Substitutions in a minibinder against an Arc family DNA-binding protein

The target is an Arc family DNA-binding protein from an unclassified Acinetobacter.

Target sequence: MGKNLADVEYKMRMTQDLKDKIVESAKEHNRSMNADIVARLEESFTKSFTESVDFAKGFLNSYLQIRATTYYSSMIDLKEQYEKEPSTELLYEITKYEILFNEMMKLAQREEELRLQKFDNSYSADEFEKITKQAFAQFHQIKKSDES

Starting binder, the initial reference: MSEEIRELVEEVRELLEELIEKIEEKIEEGGTVAIVAKLELVKDFAPFFEEFVEDAKKNPDNPEGKIAFLKEFKEMLENMLKE

Modelled complex:
Amino acid sequence: MGKNLADVEYKMRMTQDLKDKIVESAKEHNRSMNADIVARLEESFTKSFTESVDFAKGFLNSYLQIRATTYYSSMIDLKEQYEKEPSTELLYEITKYEILFNEMMKLAQREEELRLQKFDNSYSADEFEKITKQAFAQFHQIKKSDES
Amino acid sequence: MSEEIRELVEEVRELLEELIEKIEEKIEEGGTVAIVAKLELVKDFAPFFEEFVEDAKKNPDNPEGKIAFLKEFKEMLENMLKE
Repeated sequence: MGKNLADVEYKMRMTQDLKDKIVESAKEHNRSMNADIVARLEESFTKSFTESVDFAKGFLNSYLQIRATTYYSSMIDLKEQYEKEPSTELLYEITKYEILFNEMMKLAQREEELRLQKFDNSYSADEFEKITKQAFAQFHQIKKSDES
Repeated sequence: MSEEIRELVEEVRELLEELIEKIEEKIEEGGTVAIVAKLELVKDFAPFFEEFVEDAKKNPDNPEGKIAFLKEFKEMLENMLKE
């Protein structure tokens, strides 16, 4: 297993600060600087499949919730208009947006339940917020075109 | 893009087209507000999905996450098609 661990050589340059960090890390792991570098590189190529799946589910869930929020806002605005001037056209639109909101929330809740059942739920709090902001930002970039 | 990602993208596109076509047929048979709402919801997925595809072409990072997302999205559409 450990025989001939370094079959090839490559000389690399690095800052003194990075070298110091690697030396400290190697001490903490009770291994040579070279072994610590190789281990860190190997880890970088073998990221956990679980992390990737959990990230993807969080991203899809964030999108679904953002879209549901926009449907909900539209529904509330229309309900306020209906209270002032009832009409069958407003009732139809209110009903449509209520259905859109409920359906989008059902899809989001189903995916969240599957994620929690399969994986550790503490996993993505910061990534969830980031994904939500990124999805919303991309939507706003499409809407900000002044050349319509 | 890897061959696996490309194949998944094509599969999702086909599912979206099939789902839209099925719903449009139901609307022609006598659409309710519920069926119209479902069509609007599914059509909303298309630009989101294509934006993901364009981002995936430009960014080589996290291929495992892209595959996972495509599989999750595909499963969601397949479940909707059964309904």

All structures and binding outcomes here are computed predictions, with no experiment behind them.

Problem. Would E51I be expected to mature affinity?

Solution. No, it erodes predicted affinity. Glu51, in the binder's second helix, rests against target Gln138. Isoleucine finds no lasting partner, and the binder shifts position. A long polar side chain probably suits this spot better than a branched hydrocarbon.

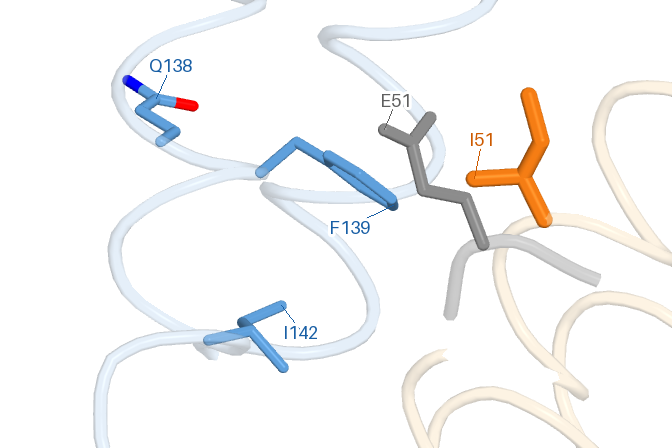
E51I near target Gln138, Phe139 and Ile142, with the old side chain gray, the new one orange and target residues blue. Here and below, any dashes link polar atoms that lie close in one sampled model; the text counts only contacts that most of the models share.

Problem. Relative to the reference, is F73L modelled as a tighter or a looser binder?

Solution. Looser, in the model. Phe73, in the binder's third helix, lies against target Leu60, which leucine only grazes. Binder Phe45 also loses target Met104, and binder Met76 loses target Leu64, so the ring may support the surrounding hydrophobic packing.

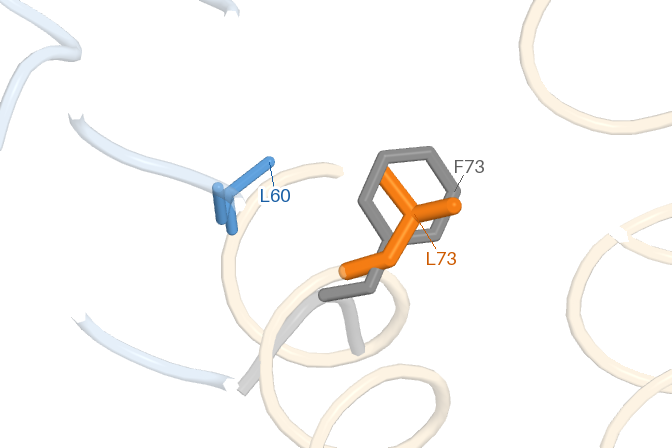
F73L beside target Leu60.

Problem. The budget covers only variants that improve predicted binding. Does L41V qualify?

Solution. It doesn't; predicted binding falls sharply. Leu41, in the binder's second helix, nestles among target Leu100, Glu103 and Met104. With valine, no reliable complex emerges. It is probably too short to fill this space, and its branching near the backbone is less suited to a helix.

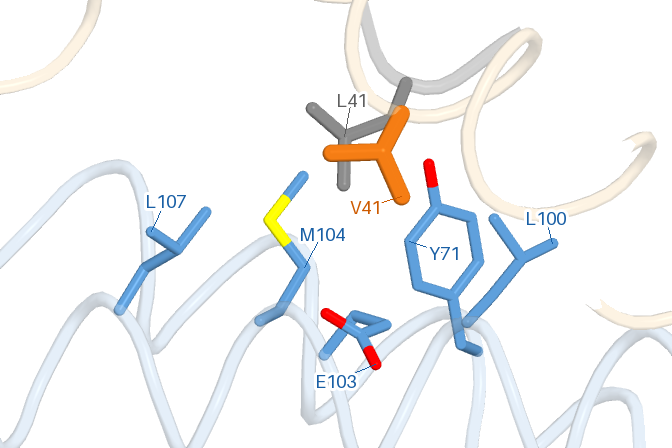
L41V among target Tyr71, Leu100, Glu103, Met104 and Leu107.

Problem. Could F45P cost the binder some of its predicted grip?

Solution. Yes, the predicted grip loosens greatly. Binder Phe45, one turn beyond Leu41, presses against target Tyr63, Leu64 and Met104. The proline variant cannot be placed with confidence. Proline removes a large hydrophobic surface and tends to break helices, and either could matter.

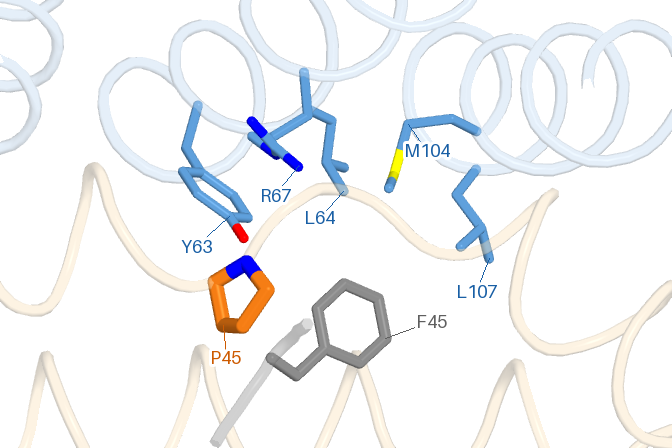
F45P laid onto the earlier pose, near target Tyr63, Leu64, Arg67, Met104 and Leu107.

Problem. Would F69K count as an affinity-maturing change in the model?

Solution. No, predicted affinity erodes severely. Phe69, in the binder's third helix, covers target Phe59 and Leu60, and lysine leaves the binding mode uncertain. Burying a charge against these nonpolar side chains is likely to be costly.

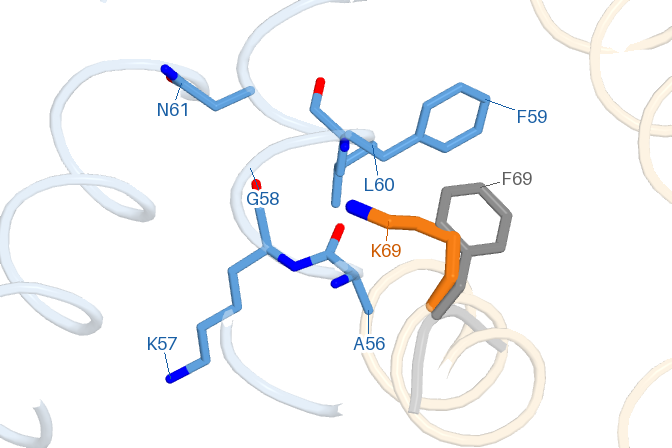
F69K laid onto the earlier pose, near target Ala56, Lys57, Phe59 and Leu60.

Problem. Is A37H predicted to bind more tightly or more loosely than the reference?

Solution. Far more loosely, by prediction. Ala37, in the binder's second helix, sits close against target Lys96 and Ile99. Histidine yields no dependable arrangement, which suggests too little room for a bulky polar ring.

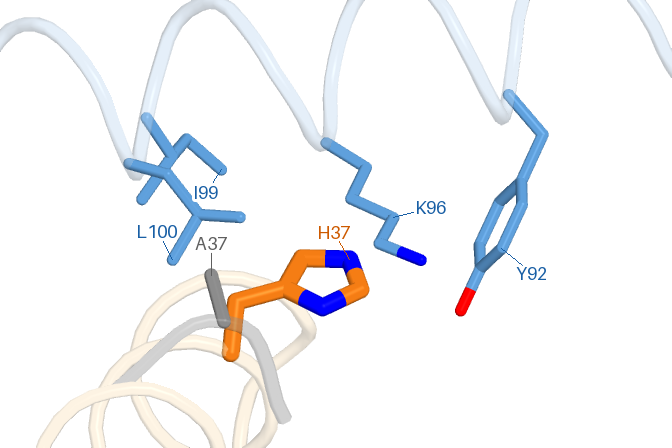
A37H near target Tyr92, Lys96, Ile99 and Leu100.

Problem. If only gains in computed binding earn a place, does F45N qualify?

Solution. It doesn't; computed binding drops steeply. Asparagine replaces the binder ring that meets target Tyr63, Leu64 and Met104, and no trustworthy complex forms. Taken with proline, this small polar residue suggests that the patch needs a large hydrophobic partner.

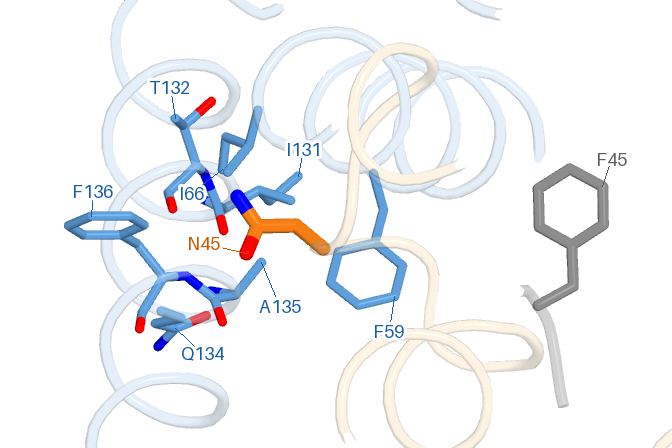
F45N laid onto the earlier pose, with target Phe59, Ile66, Ile131, Ala135 and Phe136 among the residues drawn.

Problem. Might F48K weaken the binder's modelled hold?

Solution. Yes, the modelled hold weakens drastically. Phe48, in the binder's second helix, leans on target Phe59 and Tyr63. With lysine, the binder has no convincing placement. The aromatic packing is given up, and the positive charge may be repelled by nearby target Arg67.

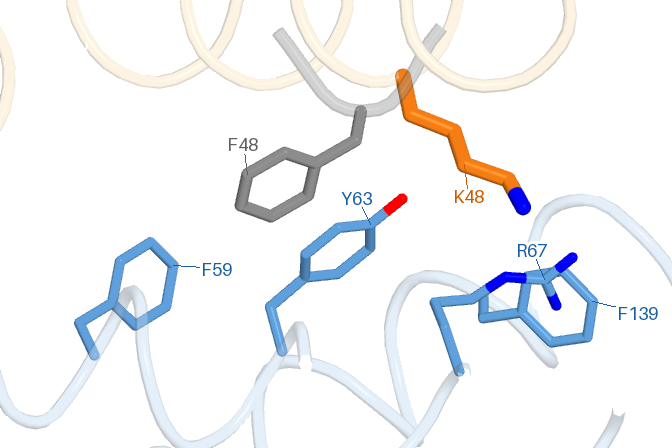
F48K laid onto the earlier pose, near target Phe59, Tyr63, Arg67 and Phe139.

Problem. Does F48L mature the predicted affinity?

Solution. No, predicted affinity declines. Leucine still touches target Phe59 and Tyr63, while the binder shifts and its Phe45 reaches target Leu107. These contacts do not explain the decline, though leucine may fit the aromatic neighbours less well than a flat ring does.

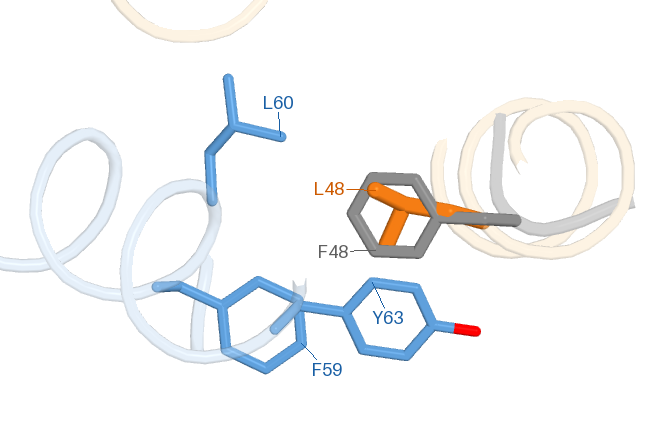
F48L near target Phe59, Leu60 and Tyr63, with the old binder laid onto the new pose.

Problem. Compared with the reference, is G65F expected to be a tighter or a looser binder?

Solution. Tighter, by prediction. Gly65, in the binder's third helix, hardly reaches target Ser52 and Ala56. Phenylalanine settles against target Phe55, Ala56 and Phe59. Filling this hydrophobic space apparently outweighs the loss of a backbone hydrogen bond between binder Asp44 and target Tyr63. G65F is carried into the reference.

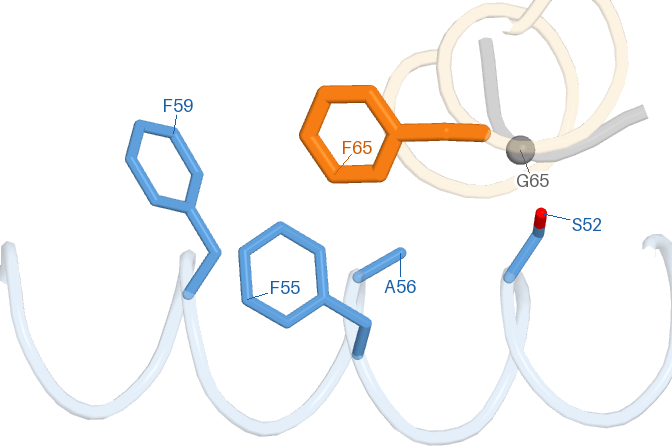
G65F near target Ser52, Phe55, Ala56 and Phe59.

Problem. With funds only for better predicted binders, does E72L make the cut?

Solution. It doesn't; predicted binding is about flat. Glu72, in the binder's third helix, lies along target Lys57. Leucine keeps that contact and adds target Ala56, and the backbone hydrogen bond between binder Asp44 and target Tyr63 returns. The position seems to tolerate losing its charge, but the additions bring no clear gain, and the reference stands.

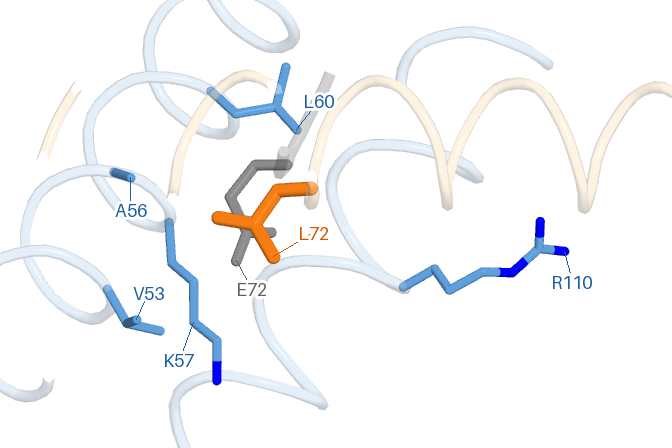
E72L near target Val53, Ala56, Lys57, Leu60 and Arg110.

Problem. Could V36L/F48M cost the binder some computed grip?

Solution. Yes, the computed grip loosens. In the binder's second helix, Val36 skims target Tyr92 and Lys96, whereas leucine skims only Tyr92. Methionine at 48 keeps target Tyr63 but loses Phe59. Thinner packing may be responsible, although the effects of the two substitutions cannot be separated.

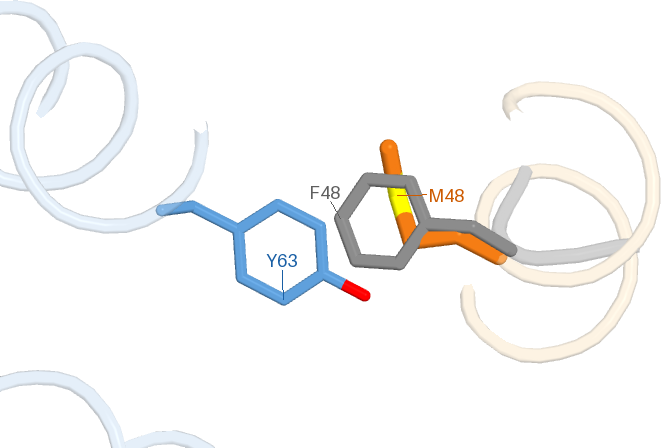
F48M beside target Tyr63, with the old binder laid onto the new pose.

Problem. Would the predictions class D44F as affinity-maturing?

Solution. No, predicted affinity deteriorates markedly. Asp44, in the binder's second helix, forms a salt bridge with target Arg67 and a hydrogen bond with target Tyr71. Phenylalanine can make neither, and the complex becomes uncertain. The ring probably crowds a polar site while leaving those groups without their partner.

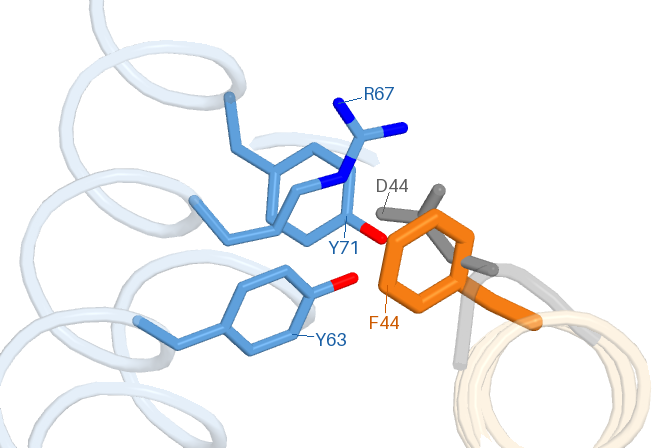
D44F near target Tyr63, Arg67 and Tyr71.

Problem. Is F48D a tighter or a looser binder than the reference in the model?

Solution. Tighter, in the model. Aspartate gives up target Phe59 but stays against Tyr63, hydrogen-bonds to it and forms a salt bridge with target Arg67. These polar contacts plausibly explain why it fares better than lysine or the nonpolar replacements. Binder Phe65 now also covers Phe59, which may make the ring at 48 easier to spare. F48D joins G65F in the reference.

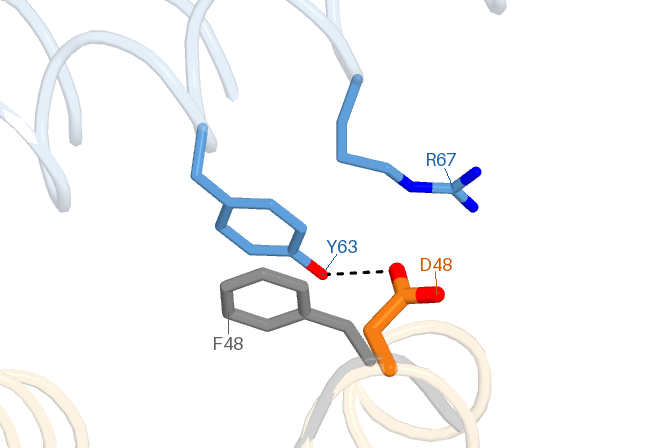
F48D near target Tyr63 and Arg67, with the old binder laid onto the new pose.

Problem. Only a rise in predicted binding justifies the expense. Does L41M qualify?

Solution. It doesn't; predicted binding stays roughly level. Methionine at binder position 41 keeps target Glu103 and Met104 but lets go of Leu100. Unlike valine, it probably has enough reach to stand in for leucine. The reference retains Leu41.

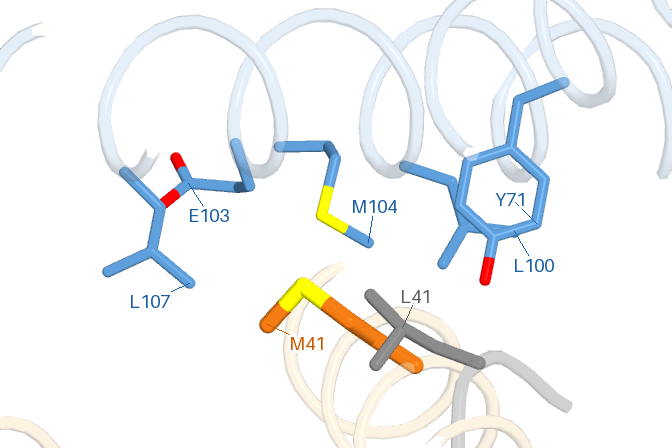
L41M among target Tyr71, Leu100, Glu103, Met104 and Leu107.

Problem. Could E72V/N79R loosen the predicted grip?

Solution. No, the predicted grip tightens. Both positions lie in the binder's third helix. Valine at 72 keeps target Lys57, adds Leu60 and removes a negative charge close to target Glu111. Asn79 only brushes target Arg110, whereas arginine forms a salt bridge with Glu111 and lies against target Leu114. Better packing and charge pairing may both help, but neither substitution is tested alone. Both enter the reference.

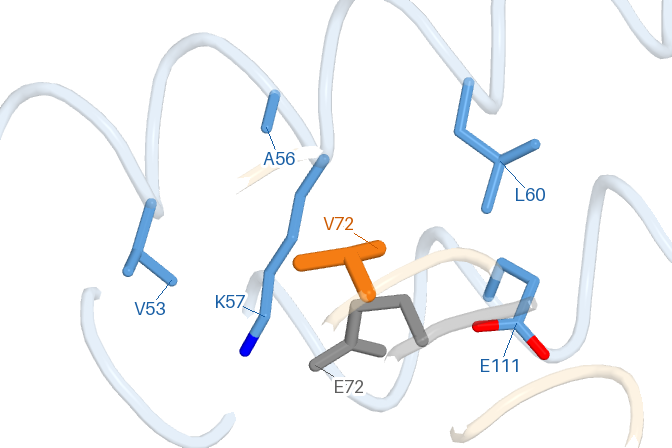
E72V near target Val53, Ala56, Lys57, Leu60 and Glu111.

The best design overall carries F48D/G65F/E72V/N79R. It has a confidently modelled interface and is predicted to bind far better than the starting binder.

Final sequence: MSEEIRELVEEVRELLEELIEKIEEKIEEGGTVAIVAKLELVKDFAPDFEEFVEDAKKNPDNPEFKIAFLKVFKEMLERMLKE

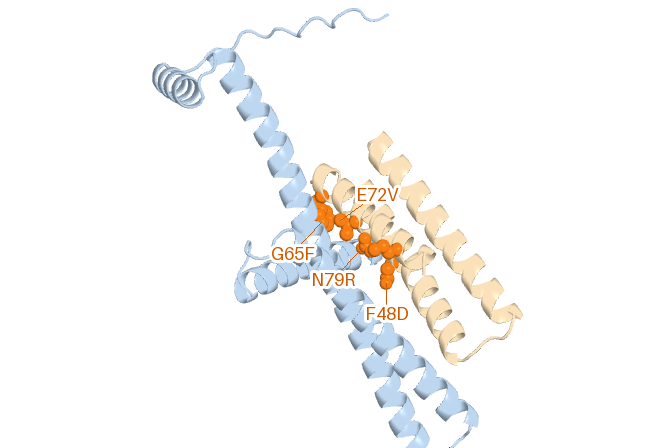
The final complex, with the target pale blue, the binder pale orange and the side chains that differ from the start as orange spheres.

Against this target, the predictions favor a hydrophobic core supplied by the binder's second and third helices. They favor leucine or methionine at binder position 41, facing target Glu103 and Met104, and phenylalanine at 45, 65, 69 and 73, covering target Phe55, Phe59, Leu60, Tyr63 and Leu64. Binder position 37, beside target Ile99, appears to need a small side chain.

Around that core, the predictions favor matched polar groups. Binder Asp44 and Asp48 together satisfy target Tyr63, Arg67 and Tyr71, and binder Glu51 pairs with target Lys143 in the final model. Val72 and Arg79 are favored as a pair, with the valine on target Leu60 and the arginine reaching target Glu111.

The predictions argue against shrinking binder residues 41 or 73, putting proline or a small polar residue at 45, and adding bulk at 37. They also disfavor lysine at 48 or 69, leucine at 48, and hydrophobic replacements for the acids at 44 and 51.